# Binding a mixed greasy and charged strand: a cupin-domain protein and an 80-residue minibinder

The problem here was a surface that asks for two kinds of chemistry at once. The target is a cupin type-2 domain-containing protein from Propionibacterium, and the site is a strand with loops and a bit of helix around it. The strand's backbone is free to pair with a strand from a partner. Its side chains are less uniform: greasy residues sit close to positively charged ones. A binder must therefore pair with the backbone, cover the greasy patches, and give the charges something to interact with.

Target sequence: MEPTSSHESLVISGLAAKLPTVKDSTLSRLVVENPTARVVVFSFDQGQELTDHAEPTPEIWTVLDGQVSFTVDGRRTELVAGDVVYLAPGARRTVVATTSARVQHVVLPG

Starting binder sequence: QSAAAEVLRAVRSGGISERVERSDNTLRFEFTLNAKDGLPITFTFRQKLPPDYEPTAEEIERAVRKYRREAREVLAEIDQ

Predicted structure:
């Protein structure tokens, strides 16, 4: 996928609805990739996880559907559709789908 | 970065990539494919192994063929 200009608007509709749950898998779609933002939408089967790690750039996670256990710097919170997490630079996170779930992930490199 | 993973297989051809990694007792099979809408889609399948089990190259290739077929079937549904 070629990077798009950070000064051109983009509209993508219906993406989460067309991202099925696949047994024992995580699906991801790279939606936006430019110098100012990267946007990915995930579909998690129940039990799928992203292992504990930290990134130098801030991130925003939004739960679109289902239920996700989100651990930030050792503190665990159960999240549902509509819930949002802002991760400061350097924050450690673990994400575990406690049901099948769809989640939007945004990275803001600056 | 998380715990280090051992790369058992990596193939890239025609804009499609296939990768197999092992971390502890889990194999991760990753396939990145191109959808008709121009947005790449990555499938990550996880398979747990028994403790101290070492999969053979043939077992890995069989699993790759199985998961590749499944990924292509799902992609076909997405592209409809």
């Amino acid at each position: 996928m070629e990077p798009t200009s950070s000064h051109e608007s983009l509209v993508i509709s219906g993406l989460a609805a067309k991202l099925p749950t696949v047994k024992d898998s995580t699906l991801s779609r790279l939606v936006v990739e430019n110098p100012t933002a990267r946007v990915v939408v995930f579909s998690f089967d129940q039990g799928q996880e992203l292992t504990d790690h930290a990134e130098p750039t801030p991130e925003i996670w939004t739960v679109l559907d289902g239920q996700v256990s989100f651990t930030v710097d050792g503190r665990r919170t159960e999240l549902v559709a509509g819930d949002v997490v802002y991760l400061a630079p350097g924050a450690r996170r673990t994400v575990v789908a406690t049901t099948s779930a769809r989640v939007q992930h945004v990275v803001l490199p600056g | 970065q998380s715990a280090a993973a051992e790369v058992l297989r990596a193939v890239r051809s025609g804009g499609i990539s296939e990768r197999v990694e092992r971390s502890d007792n889990t194999l991760r099979f990753e396939f990145t494919l191109n959808a008709k809408d121009g947005l790449p889609i990555t499938f990550t399948f996880r398979q747990k192994l028994p403790p101290d089990y070492e999969p053979t190259a043939e077992e890995i290739e069989r699993a790759v063929r199985k998961y590749r077929r499944e990924a292509r079937e799902v992609l076909a549904e997405i592209d409809q």

All structures and binding changes described here come from a computational model; none was observed in an experiment.

In the starting model, the binder's strand 4 lay along target residues Thr26 to Leu30. Binder Pro40, Thr42 and Thr44 made backbone-to-backbone hydrogen bonds with target Leu30, Ser28 and Thr26. Between them, binder Ile41 and Phe43 covered target Leu27, with Ile41 also touching Arg29. Binder Asp37 formed a salt bridge with target Arg29. The binder's helix 1 added Glu70, Val74 and Ile78 against target Val22 and Pro20. Each step below was compared with the incumbent, the best design up to that point.

1. The first step was T44I, in the middle of the pairing strand. It ranked about the same, and the starting design remained the incumbent. Thr44 had paired with target Thr26 through its backbone, and Ile44 kept that bond while adding side-chain contact with Thr26. The likely reading is that the backbone pairing mattered more here than the extra greasy surface.

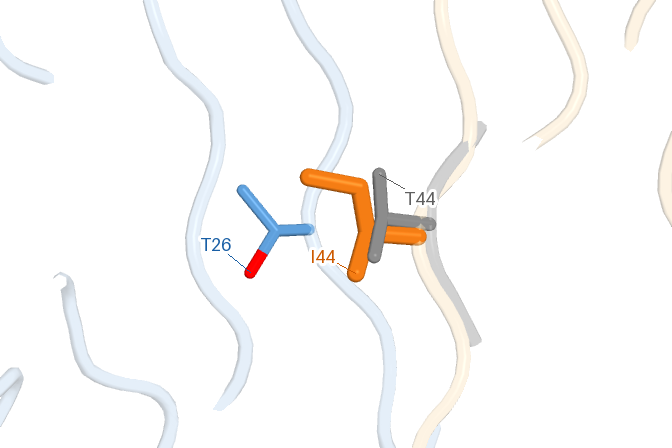
Close-up of T44I with target residue Thr26; the old side chain is gray, the new one orange and the target blue. Only one of the repeated predictions is pictured each time, with dashes for its possible hydrogen bonds; some don't hold up in repeat predictions, and the text doesn't count them.

2. Next came R46P/V64L, one substitution at the far end of strand 4 and one on helix 1. The pair ranked better and became the incumbent. Arg46 had made side-chain hydrogen bonds to target Gln48 and to the backbone of Glu49; Pro46 gave up both and rested against Gln48. Residue 64 had no steady target contact before or after. The contacts do not explain the gain, and the two substitutions were not separated, so neither can be given the credit.

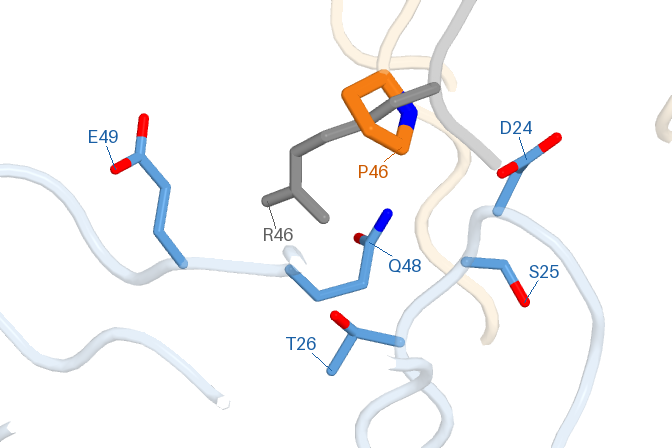
Close-up of R46P with target residues Asp24, Ser25, Thr26, Gln48 and Glu49.

3. The third step was P40Y, in the loop leading into strand 4. It brought a large predicted loss, so the incumbent stayed. Pro40 had touched target Leu30 and shared a backbone hydrogen bond with it. With Tyr40 the whole binder settled into a different pose, and the backbone bond went to target Ser28 instead. A large aromatic ring was probably hard to fit in the original arrangement.

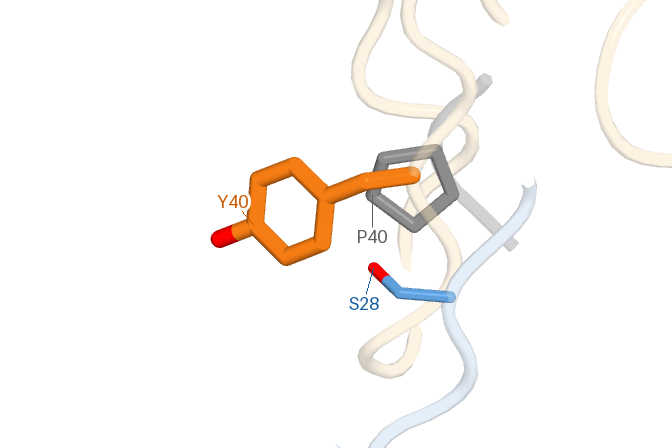
Close-up of P40Y with target residue Ser28, the old binder laid onto the new pose.

4. Then came P46H/V74L, again pairing the end of strand 4 with helix 1. This too ranked far worse, and the incumbent was kept. His46 replaced proline's contact with target Gln48 by a hydrogen bond to the same residue, while Leu74 stayed against target Val22 as Val74 had. Elsewhere, binder Leu39 gained contact with target Val31, and Pro40 lost its side-chain contact with Leu30. These modest shifts do not account for so large a loss, and the blame cannot be divided between the two substitutions.

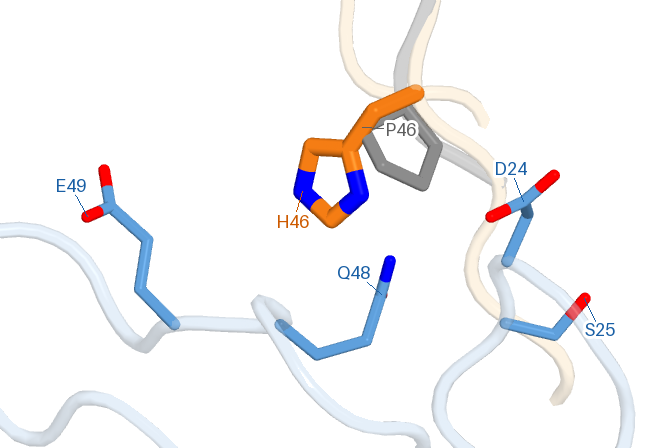
Close-up of P46H with target residues Asp24, Ser25, Gln48 and Glu49.

5. P40E/F43Y followed, with both substitutions at the pairing segment. The double change was predicted to destabilize the complex, and the incumbent held. On paper the contacts grew. Glu40 kept the backbone bond with target Leu30 and added a side-chain hydrogen bond to the backbone of Met1. Tyr43 reached target Val22 and Ser25 as well as Leu27, and binder Asn34 also bonded to the backbone of Met1. So the contact list does not explain the loss, and it remains open which substitution was responsible.

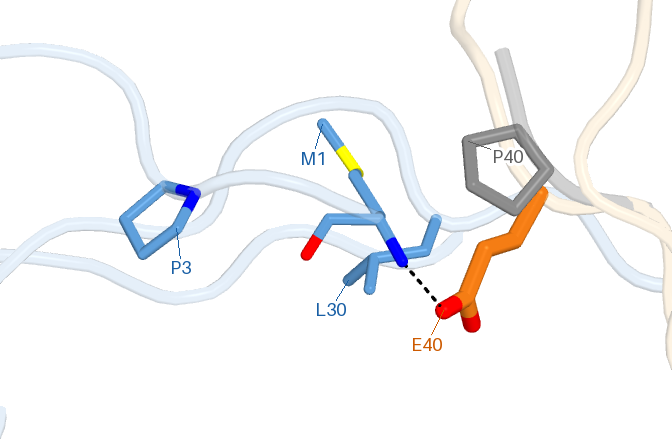
Close-up of P40E with target residues Met1, Pro3 and Leu30.

6. Attention moved to helix 1 with I78V. The prediction was essentially unchanged, and the incumbent stayed in place. Ile78 had rested against target Lys18 and Pro20, and the slightly smaller Val78 touched the same two residues. Both side chains are greasy and branched, which probably made them interchangeable here.

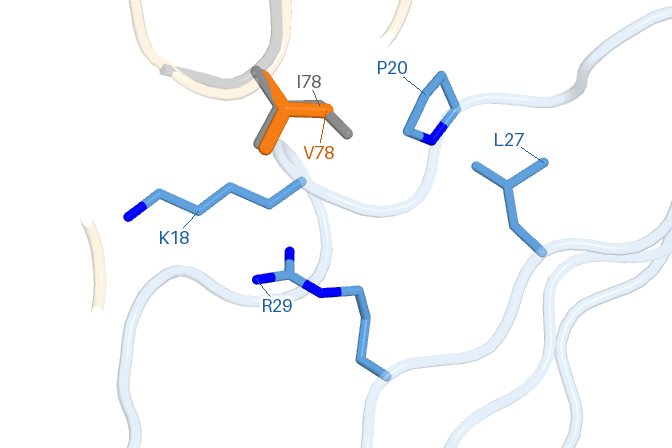
Close-up of I78V with target residues Lys18, Pro20, Leu27 and Arg29.

7. The same position was tested again with I78L. Once more there was no meaningful predicted change, and the incumbent carried on. Leu78 also kept the contacts with target Lys18 and Pro20. Taken with the valine result, this suggests that the spot needed a greasy side chain of roughly this size without being particular about its shape.

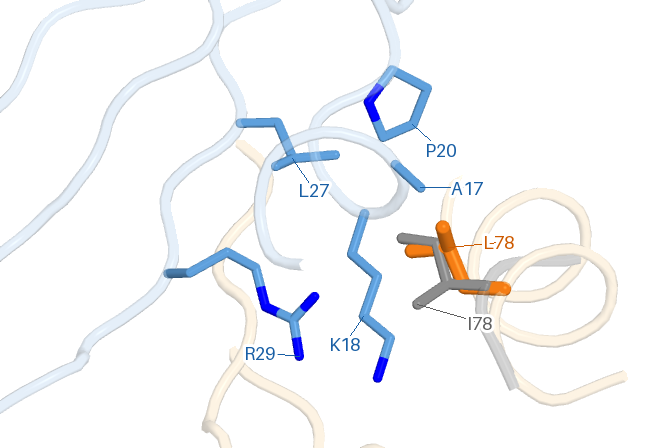
Close-up of I78L with target residues Ala17, Lys18, Pro20, Leu27 and Arg29.

8. Back on strand 4, the substitution was I41L. It ranked level with the incumbent, which was retained. Ile41 had lain over target Leu27 and Arg29, and Leu41 covered the same pair. One greasy side chain had been exchanged for another of equal size, so a flat result is easy to accept.

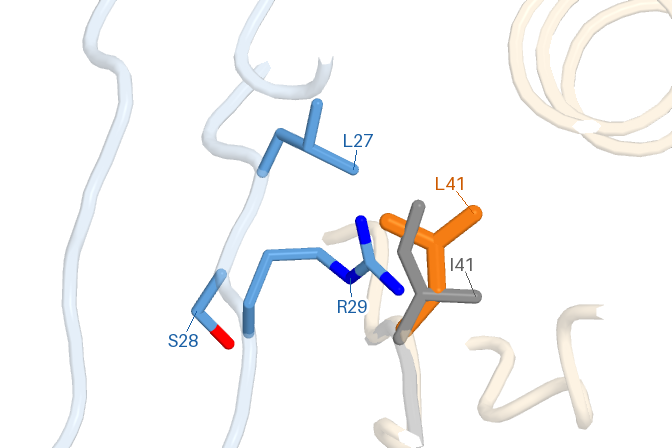
Close-up of I41L with target residues Leu27, Ser28 and Arg29.

9. P40L returned to the loop before strand 4. It made no real difference to the prediction, and the incumbent was unchanged. The contacts did move: the backbone bond and side-chain contact with target Leu30 disappeared, and the backbone of Leu40 bonded to Arg29 instead. Binder Arg28 also gained a salt bridge with target Glu49. These gains may have offset the losses.

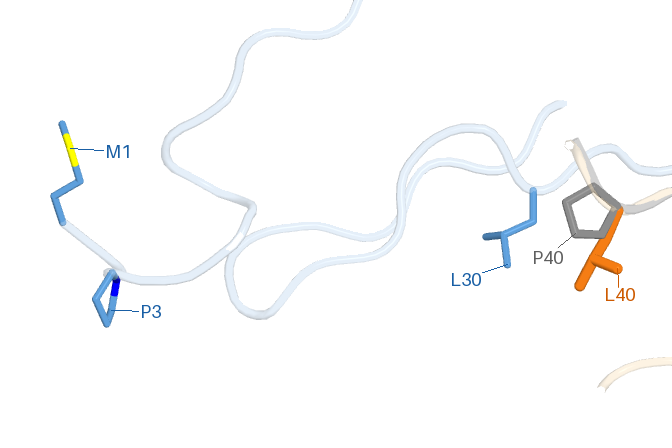
Close-up of P40L with target residues Met1, Pro3 and Leu30.

10. R28K/I41L came next, joining a strand 3 position to the leucine already seen at 41. The pair ranked about the same, leaving the incumbent where it was. Arg28 had made only a marginal contact with target Thr51, and Lys28 made no steady contact at all. Leu41 again covered Leu27 and Arg29. With a positive charge kept at an edge position and one greasy residue swapped for another, little change would be expected.

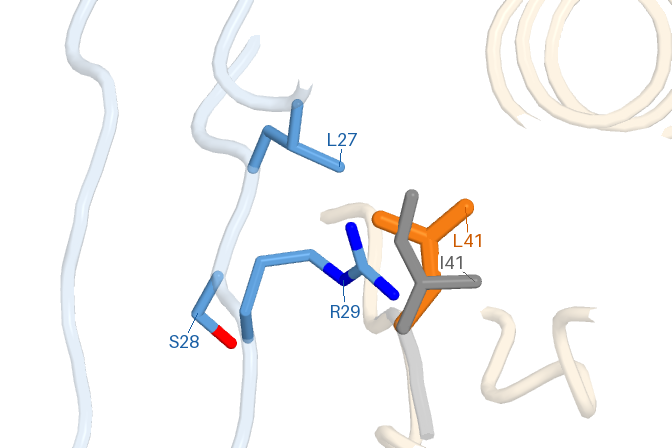
Close-up of I41L with target residues Leu27, Ser28 and Arg29.

11. The next step was Q1R/L39Y. No clear predicted gain or loss appeared, and the incumbent survived. Residue 1 had no steady target contact in either form. Leu39 had touched target Ile12, while Tyr39 spread over Met1, Ile12 and Val31 and kept its backbone hydrogen bond to Arg29. In exchange, neighboring Pro40 lost both its backbone bond and its side-chain contact with Leu30. The wider aromatic surface may simply have paid for that loss.

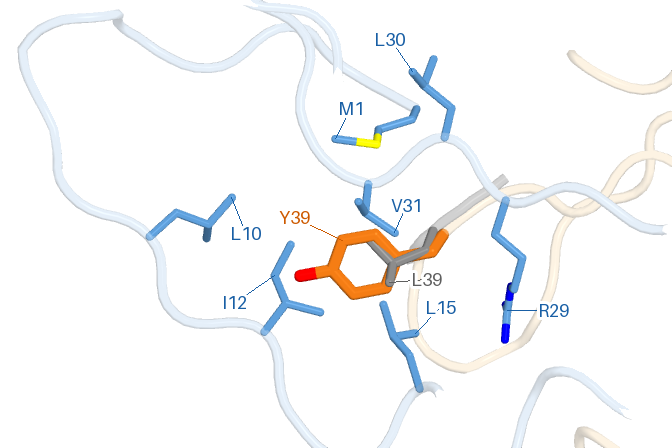
Close-up of L39Y with target residues Met1, Leu10, Ile12, Leu15, Arg29, Leu30 and Val31.

12. I41T put a smaller, partly polar residue at a position where isoleucine and leucine had ranked alike. It was predicted to stabilize the complex and became the new incumbent. Thr41 still touched target Leu27 and Arg29, and it added a hydrogen bond to Arg29. Around it, binder Leu39 gained contact with Arg29 but lost its backbone bond there, Phe43 reached Val22, and Asp37 lost a salt bridge with Lys18. The likely advantage is that threonine has a hydroxyl to offer the charged arginine, which neither isoleucine nor leucine has.

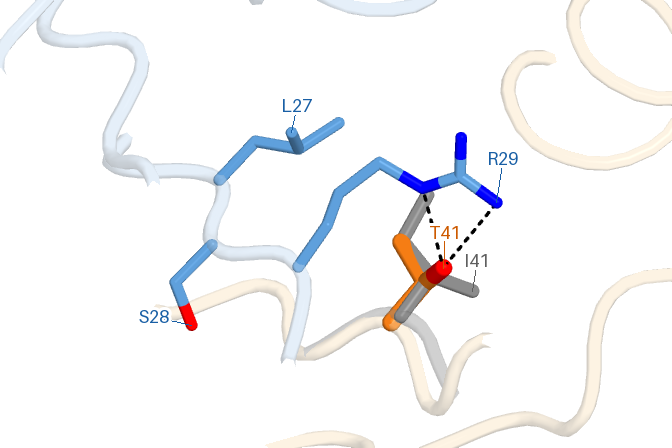
Close-up of I41T with target residues Leu27, Ser28 and Arg29.

13. Position 40 came up again with P40K, now in the threonine-41 background. The result was flat, and the incumbent was not displaced. Lys40 kept the backbone bond and the side-chain contact with target Leu30, though it lost proline's contact with Met1. Lysine is long but flexible and has no ring, which may be why it was tolerated where tyrosine was not.

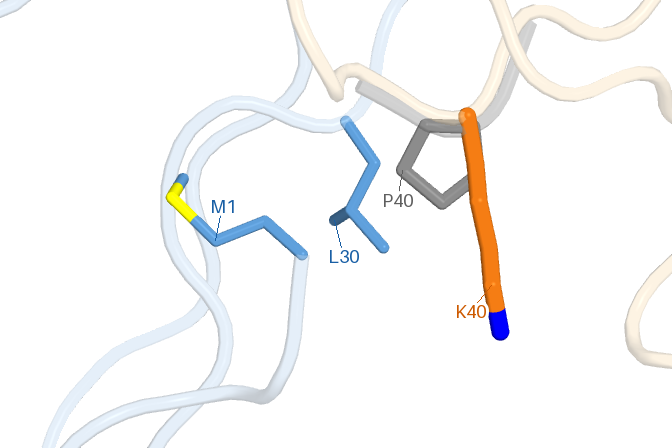
Close-up of P40K with target residues Met1 and Leu30.

14. R28E/D37G changed charge at two places. It ranked worse, and the incumbent was kept. Asp37 had held a salt bridge with target Arg29; Gly37 has no side chain to do so and made no steady contact. Residue 28 went from a marginal contact with Thr51 to none. Binder Asp79 picked up a salt bridge with Arg29 and Ile78 touched it too, while Phe43 lost Val22. Losing the negative charge at 37 is a plausible cause, but R28E was never tested alone.

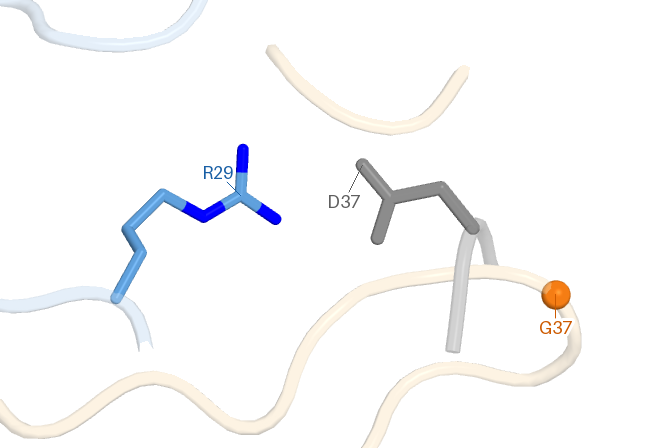
Close-up of D37G with target residue Arg29.

15. On strand 4, F43L replaced an aromatic side chain with a smaller greasy one. It gave a predicted gain and took over as the incumbent. Leu43 covered the same target residues as Phe43, Val22 and Leu27. Nearby helix contacts were rearranged: Glu77 gained Pro20, Ile78 exchanged Lys18 for Arg29, and Val74 lost Val22. The more compact side chain may have let the helix settle better, though the contacts alone do not prove it.

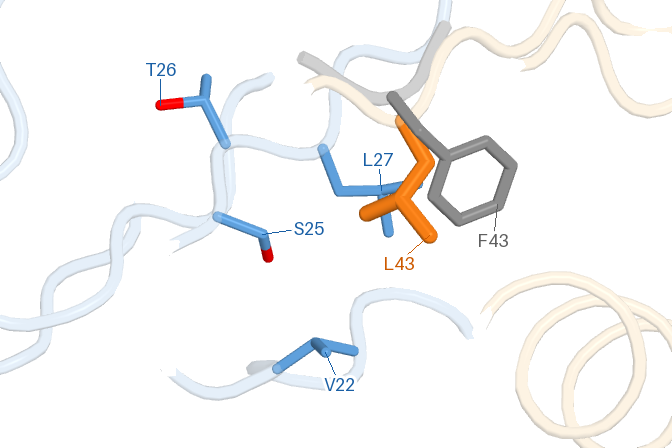
Close-up of F43L with target residues Val22, Ser25, Thr26 and Leu27.

16. E70L exchanged a charged helix residue for a greasy one. It ranked about the same as the incumbent, which therefore remained. Glu70 had only grazed target Val22, whereas Leu70 made a proper greasy contact with it, and binder Leu39 gained Val31. More contact did not bring a better prediction, perhaps because this spot lies at the margin of the interface.

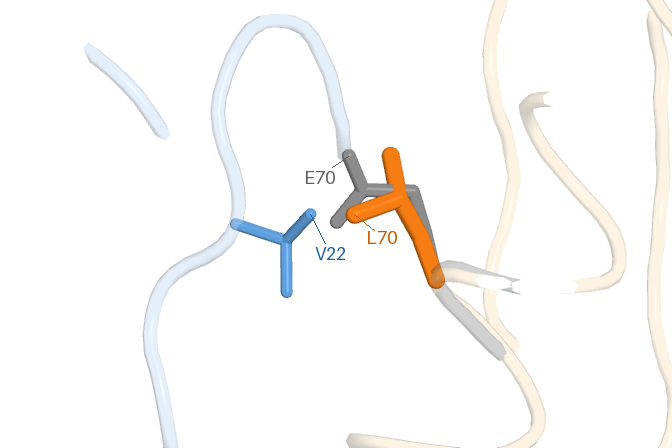
Close-up of E70L with target residue Val22.

17. Q80E sat at the binder's last residue. It left the prediction much as it was, and the incumbent stood. Gln80 had made slight contact with target Lys18; Glu80 formed a hydrogen bond to Lys18 through its backbone, and Val74 regained Val22. No salt bridge appeared, so the new negative charge seems to have gone largely unused.

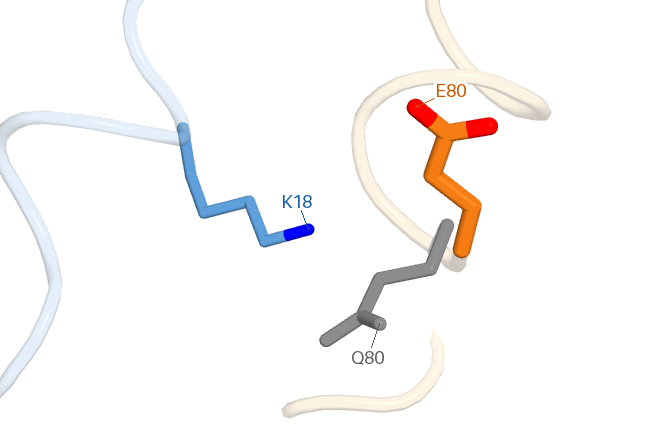
Close-up of Q80E with target residue Lys18.

That was the last step, and the F43L design from step 15 finished as the overall best. It carried R46P, V64L, I41T and F43L, and ranked far better than the starting design, with a confidently predicted interface.

Final binder sequence: QSAAAEVLRAVRSGGISERVERSDNTLRFEFTLNAKDGLPTTLTFPQKLPPDYEPTAEEIERALRKYRREAREVLAEIDQ

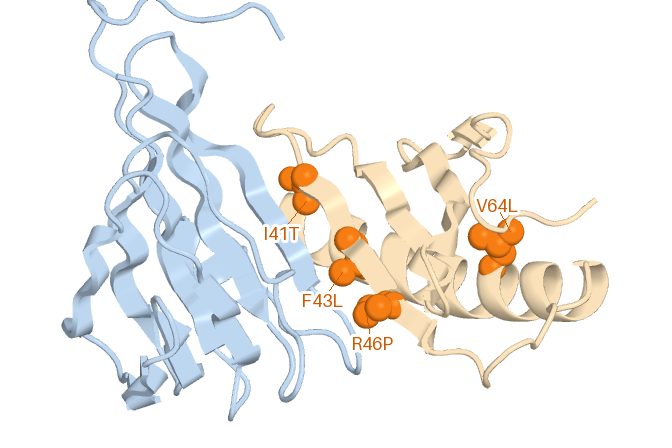
The whole final complex, target pale blue and binder pale orange, with the side chains that differ from the start as orange spheres.

What, then, does this target want from a binder? The predictions favor a strand that pairs with the target backbone from Thr26 to Leu30, with binder residues 40, 42 and 44 making the pairing bonds. At 44, threonine and isoleucine served equally well.

Between those positions, side-chain choice counted. At 41, facing target Leu27 and Arg29, the predictions favor threonine, small and able to hydrogen bond, over isoleucine or leucine. At 43, over Val22 and Leu27, they favor leucine over phenylalanine. Tyrosine there was tried only alongside P40E, in a pair that ranked worse.

Target Arg29 is best met with a negative charge, and Asp37 supplies one. The evidence for keeping it is suggestive, since its loss was tested only together with R28E. At 40, proline, leucine and lysine ranked alike, while tyrosine is the one to avoid; glutamate remains doubtful because it came with F43Y. Proline at 46 belongs to the best design, but its benefit was never separated from V64L, nor the harm of histidine there from V74L.

Around the edge, the predictions were forgiving. Position 78 accepted isoleucine, valine or leucine against Lys18 and Pro20, and changes at 70 and 80 made little difference. The broader lesson is that adding contacts was not enough. The clearest single-substitution gains came from fitting side chains of suitable size and polarity into the central strand.